# Nanobody swaps against a helix-turn-helix protein

The target is a helix-turn-helix protein from Pseudomonadota.

Target sequence: MEITWADRIKALEQRGWSLTEIGRAIGKSPQTVSDIKQGRTKEPGGMAAVQLHHLYATGAKPAGAAA

Starting nanobody, numbered sequentially: EVQLVESGGGLVQAGGSLRLFCAASGFTVGYHLDAWLRQAPGKRREWVADITEDGRAVLADSVKDRFTISRDNAKNTVSLQMNSLKPEDTAIYFCARIVFPDDFLLFPRAPFGEYWGQGTQVTVSS

Predicted starting complex, target first:
């Protein structure tokens, strides 16, 4: 039993992340992020998976707020 | 190791309310986030809500007007208040704790992962 990578992306979107912003943070194109969200790709590879899990587990906010 | 136990499920009429609780015991090292997910018969498990350690909550669009997630750090519990329940809310509700270690560079193979409760049944009659 596990929370899916698609669910992590949905939760990040509810926290204000766009697919483009998620892609930038994990080193993938927005299309790759969309594929994961839709279930067409089950897992981001390698370091992208670690970065996505980190964003989710820490409740990170999108980079776009004032410095 | 973390153990999670859900409670508060039951049978309720449409329009009614229930409050679910997730009691956590054990240690979490590093960051963690607590979530509720649900699985209706014949459907995939669906993310419902999550909440950070410092209390920042988000909910899925389908429930955000009716459900609230909160936490009590002193009791190590997370709760899900469900109002205006509909028959489509019928599901087994699971809580989960998602973890990431504080010092990933020191422990690069330390598991980042998730702990799950056994679930509590919520049934909403029409």
């Amino acid at each position: 039993m596990e929370i899916t990578w698609a669910d992590r992306i949905k939760a990040l979107e509810q926290r204000g992340w766009s697919l483009t912003e998620i892609g930038r943070a994990i080193g993938k194109s927005p299309q790759t992020v969309s594929d994961i969200k839709q279930g067409r790709t089950k897992e981001p590879g390698g370091m992208a998976a670690v970065q996505l899990h980190h964003l989710y587990a820490t409740g990170a906010k999108p980079a776009g707020a004032a410095a | 190791e973390v153990q999670l136990v859900e409670s508060g499920g039951g049978l309720v009429q449409a329009g009614g309310s229930l409050r679910l609780f997730c009691a956590a015991s054990g240690f979490t090292v590093g960051y963690h986030l607590d979530a509720w997910l649900r699985q209706a018969p014949g459907k995939r498990r669906e993310w419902v809500a999550d909440i950070t350690e410092d209390g920042r909550a988000v909910l899925a669009d389908s429930v955000k007007d009716r459900f609230t997630i909160s936490r009590d750090n002193a009791k190590n519990t997370v709760s899900l208040q469900m109002n205006s329940l509909k028959p489509e809310d019928t599901a087994i509700y699971f809580c989960a704790r998602i973890v990431f270690p504080d010092d990933f560079l020191l422990f690069p193979r330390a598991p980042f992962g998730e702990y799950w409760g056994q679930g509590t049944q919520v049934t909403v009659s029409s």

Every structure and effect on binding described here comes from computation, not from experiment.

## F100V

The binder's F100, in CDR3, rests against V50, H53 and H54 on a target helix. What happens when it becomes valine?

The swap is predicted to improve binding and is carried forward. V100 touches the target's H53 and A57, while the binder's F104 gains contact with H53 and H54, and its L105 with H54. Removing the ring may let the rest of the loop settle against the helix.

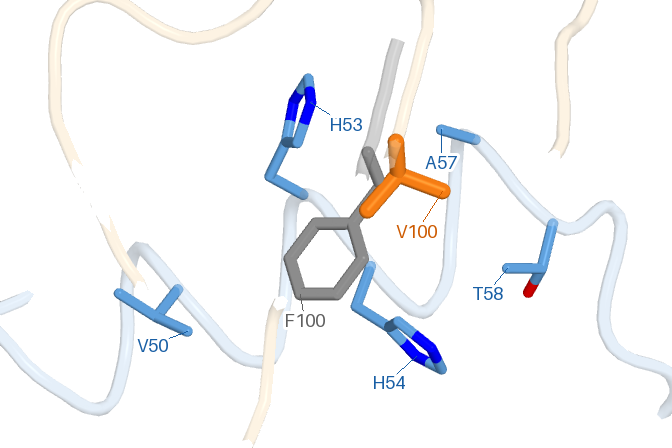
F100V near target V50, H53, H54 and A57, with the old side chain gray, the new one orange and target residues blue. The close-ups each come from a single predicted structure, whose polar contacts are dashed; the text follows the consensus of the predictions, so the two can differ.

## V58I

V58, in the binder's CDR2, touches the target's Q14 and R15. How does isoleucine fare there?

Predicted affinity is far lower than for the best design so far, so valine stays. The variant cannot be placed reliably on the target, leaving its contacts unknown. A longer branched side chain may crowd this spot.

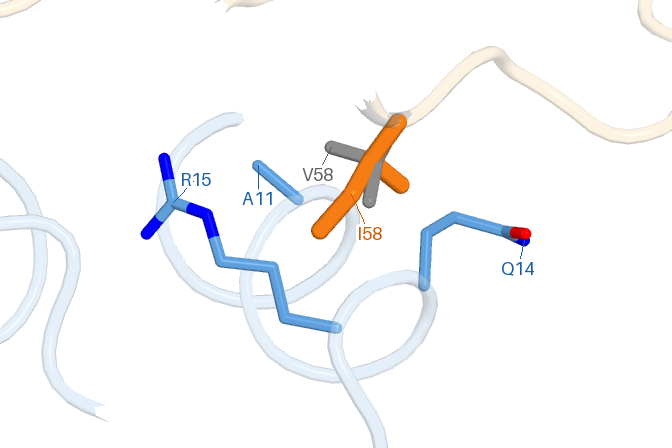
V58I laid onto the earlier design's pose, beside target A11, Q14 and R15.

## V58A

What if the same valine, next to target Q14 and R15, becomes alanine?

Predicted affinity is higher, and F100V/V58A becomes the best design so far. A58 meets the target's A11 and Q14, and binder T52 reaches R15, although binder W47 and D61 lose their contacts with Q14. A lone methyl group probably lets CDR2 fit more closely against this helix.

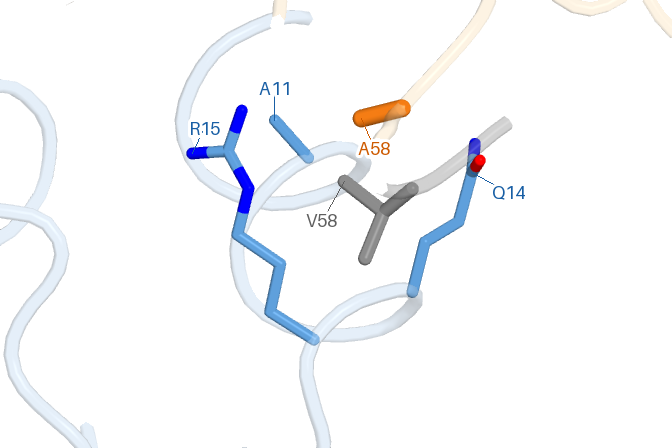
V58A with target A11, Q14 and R15.

## I98P

In CDR3, I98 touches the target's M1. Does proline make a difference?

Predicted affinity is about the same, and isoleucine stays. P98 only grazes target A57, while other CDR3 residues pick up contacts with target W5 and V50. These may offset whatever the isoleucine supplies.

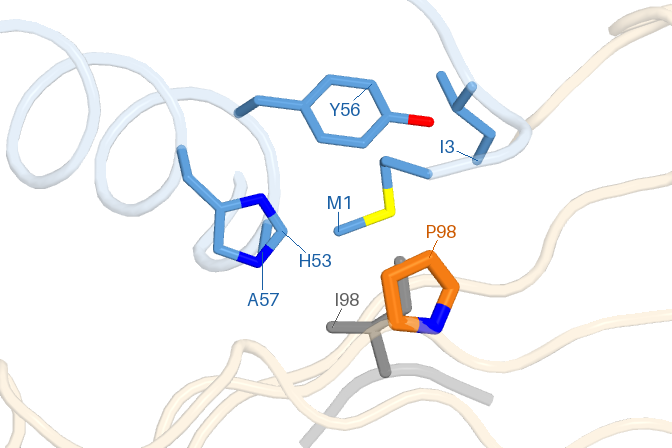
I98P with target M1, I3, H53, Y56 and A57.

## R109S

The binder's R109, also in CDR3, just brushes target M47. What does serine do in its place?

Predicted binding is essentially unchanged, and the swap is not kept. S109 has no lasting contact with the target, which suggests that this position contributes little.

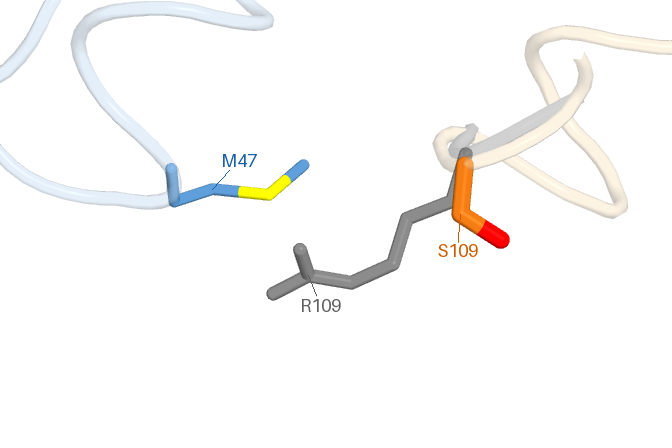
R109S beside target M47.

## R56K

R56 in CDR2 hydrogen-bonds to the backbone of target G59 and, through its own backbone, to target R15. It also lies against the target's like-charged K61. How does lysine compare?

It is predicted to impair binding, so arginine remains. K56 touches R15 and is still near K61, but both hydrogen bonds disappear, as does the salt bridge from binder D54 to K61. Since the charge is unchanged, arginine's shape and hydrogen bonding are probably what count.

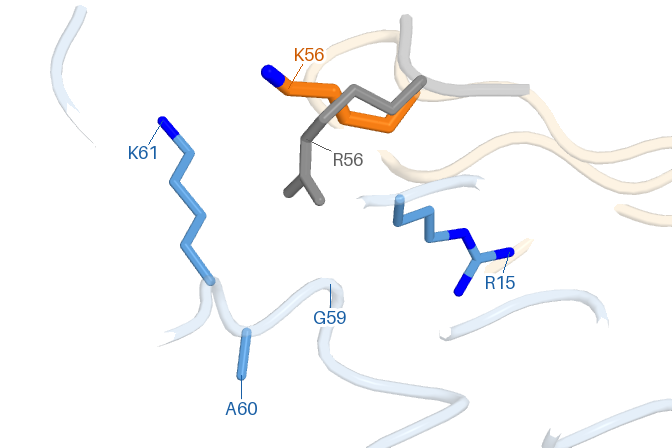
R56K with target R15, G59, A60 and K61.

## L33T

L33, in CDR1, sits against the target's Y56 and A57. What comes of a swap to threonine?

Predicted affinity holds level, and leucine is retained. T33 touches both target residues and adds hydrogen bonds to their backbone, while a salt bridge from binder D61 to target K10 is lost. The new bonds may merely repay such losses and the cost of burying a polar group.

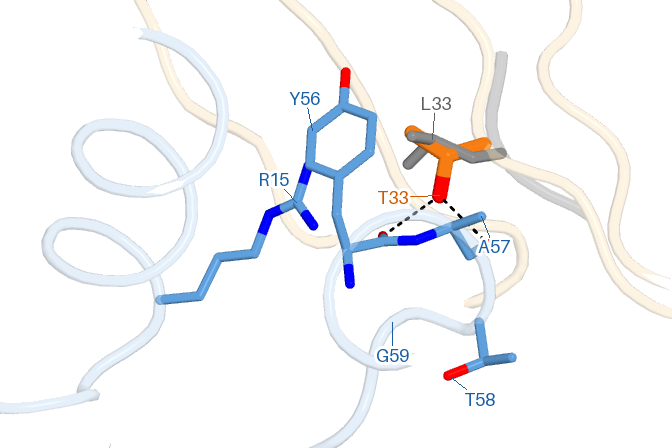
L33T with target R15, Y56, A57 and T58.

## D54Y

D54 in CDR2 forms a salt bridge with the target's K61. What is the effect of tyrosine here?

Predicted affinity is lower, and aspartate stays. Y54 finds no steady partner, and binder R56 loses its hydrogen bond to target G59. The negative charge likely helps both by holding K61 and by easing its repulsion of R56.

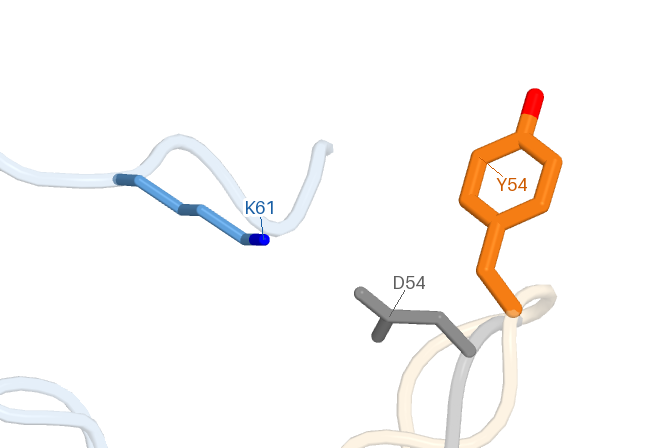
D54Y beside target K61.

## L33P

This round returns to the binder's L33, which touches target Y56 and A57. How does proline fare?

The swap is predicted to impair binding and is dropped. P33 keeps only the A57 contact. Since threonine preserves both contacts at no predicted cost, the likely cause is the loss of Y56 or proline's constraint on the backbone.

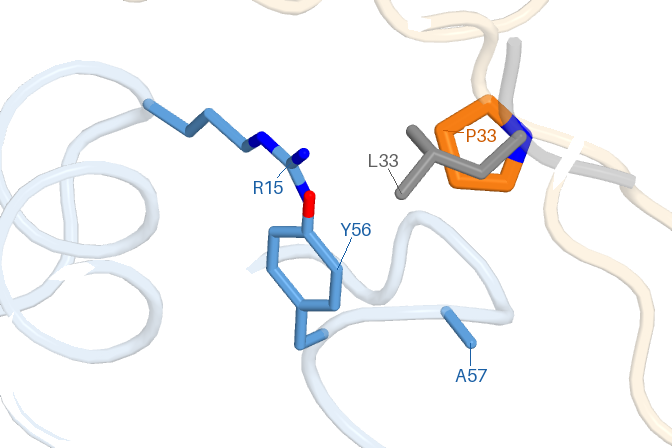
L33P with target R15, Y56 and A57.

## D50N

D50 in CDR2 makes a salt bridge with target R15 and both touches and hydrogen-bonds to target Y56. What happens with asparagine?

Predicted affinity falls sharply, so D50 remains. No dependable model of the complex emerges. Asparagine is nearly the same size but neutral, which points to the charge pairing with R15 as an anchor of the interface.

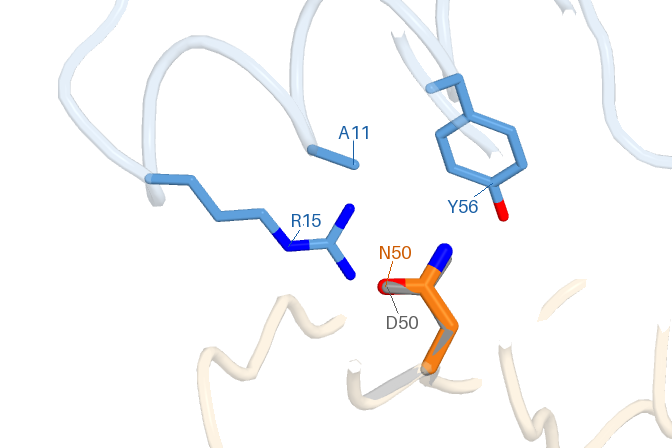
D50N overlaid on the earlier design's pose, with target A11, R15 and Y56.

## L33V

What if valine replaces the binder's L33 against target Y56 and A57?

Predicted binding hardly changes, and the best design so far keeps leucine. V33 reaches both target residues. Taken with threonine and proline, this suggests that maintaining those contacts matters more than side-chain length.

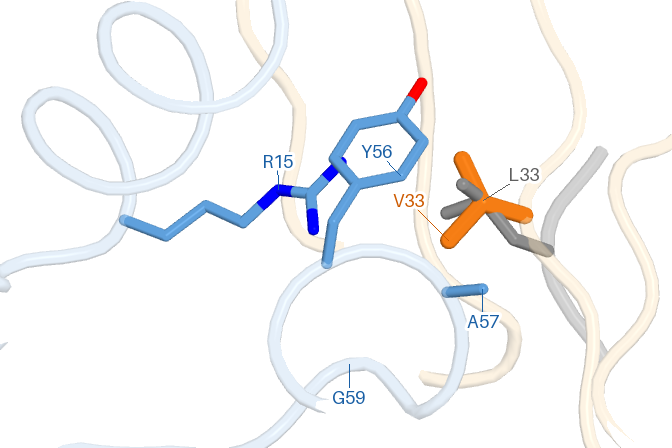
L33V with target R15, Y56, A57 and G59.

## A58Y

The binder's A58 lies against target A11 and Q14. How does the design respond to tyrosine?

Tyrosine is predicted to impair binding and is set aside. Y58 touches target Q14 and R15, the binder shifts, and its D50 loses close packing with target Y56. The ring probably forces CDR2 out of its snug position.

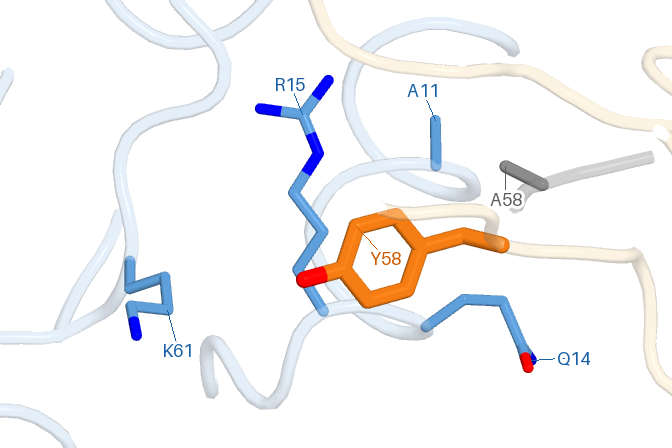
A58Y with target A11, Q14, R15 and K61.

## T52Q

T52, in CDR2, contacts the target's R15 and G59. What does glutamine do there?

Predicted affinity is much lower, and threonine stays. The modelled placement is too uncertain to supply contacts that explain this. One possibility is that the longer side chain disturbs the polar network around R15.

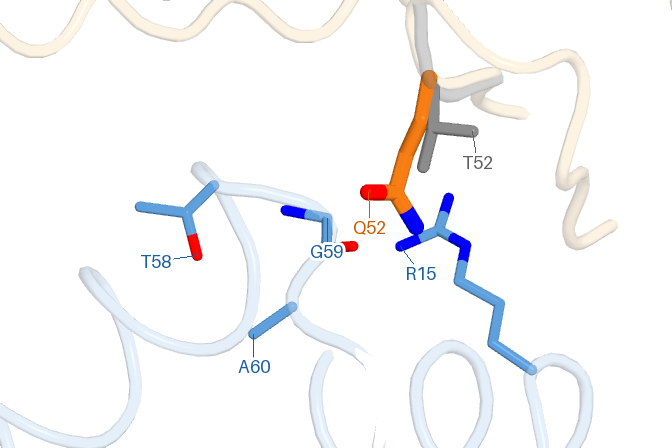
T52Q laid onto the earlier design's pose, with target R15, T58, G59 and A60.

## F104Y

F104 in CDR3 leans on the target's V50 and H54. What follows when tyrosine adds a hydroxyl to the ring?

This is predicted to improve binding, making F100V/V58A/F104Y the best design so far. Y104 keeps both contacts, while binder L105 gains H54 and binder P108 gains V50. No new hydrogen bond accounts for the result, so a small adjustment of the loop may be responsible.

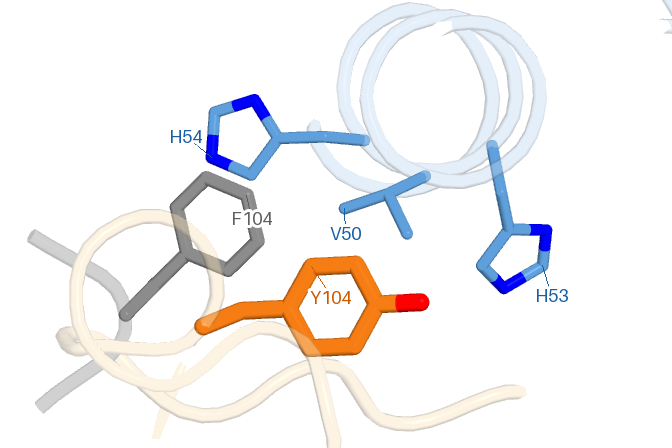
F104Y with target V50, H53 and H54.

## A58Q

How does glutamine compare with the binder's A58, next to target A11 and Q14?

It is predicted to impair binding severely, and alanine is retained. The variant has no trustworthy bound arrangement. Crowding is again plausible, though size cannot be the whole story, because the bulkier tyrosine carries a smaller predicted penalty.

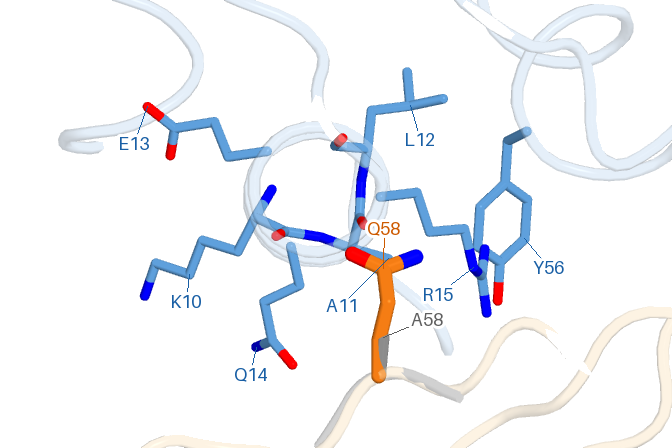
A58Q overlaid on the earlier design's pose, near target A11, Q14 and R15.

## P108L

P108, in CDR3, now touches the target's V50. What happens when it becomes leucine?

Predicted affinity is higher, and the swap is kept. L108 reaches target M47, and binder F107 settles against V50 and H54, taking over contacts from binder Y104 and L105. Leucine likely offers methionine a good hydrophobic partner while freeing the loop to rearrange.

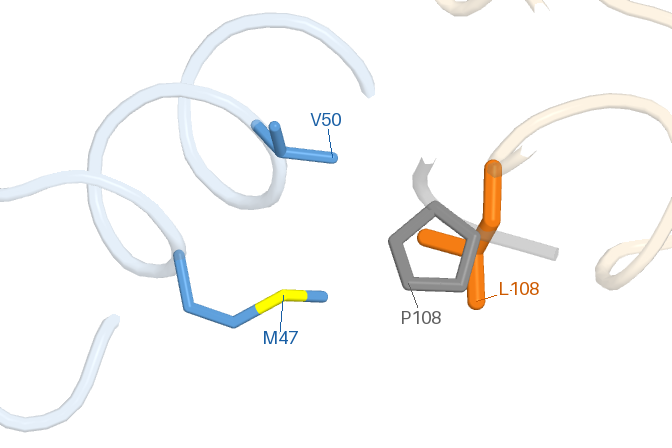
P108L with target M47 and V50.

## V58A/F100V/F104Y/P108L

The best design overall carries these four swaps, and its predicted affinity is far higher than that of the starting nanobody.

Final sequence: EVQLVESGGGLVQAGGSLRLFCAASGFTVGYHLDAWLRQAPGKRREWVADITEDGRAALADSVKDRFTISRDNAKNTVSLQMNSLKPEDTAIYFCARIVVPDDYLLFLRAPFGEYWGQGTQVTVSS

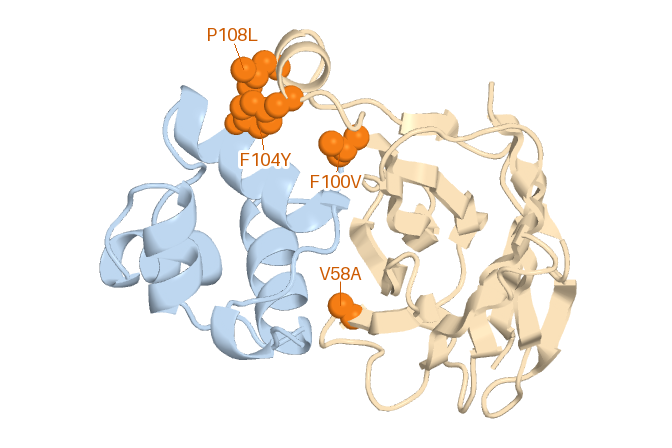
The whole final complex, with the target pale blue, the binder pale orange and the side chains that differ from the start as orange spheres.

## What does this target want from a binder?

Around the target's R15, Y56 and K61, the predictions favor a closely fitted, polar CDR2. The binder's D50 pairs with R15 and hydrogen-bonds to Y56, its D54 pairs with K61, and its R56 bonds to the target's backbone. Compact side chains suit the neighbouring binder positions: threonine at 52 and alanine at 58.

Along the target's helical surface from M47 to T58, they favor hydrophobic and aromatic contacts from CDR3, with valine at 100, tyrosine at 104 and leucine at 108. The binder's F107 and F112 also line this surface, and its framework residues L37 and W47 cover target I3, although none of these is varied. Binder position 33 accepts leucine, valine or threonine, all touching target Y56 and A57, and positions 98 and 109 tolerate the one swap tried at each.

In the binder, the predictions argue most strongly against neutralizing D50, lengthening T52 to glutamine, or placing isoleucine or glutamine at 58. They also disfavor tyrosine at 54 or 58, lysine at 56 and proline at 33.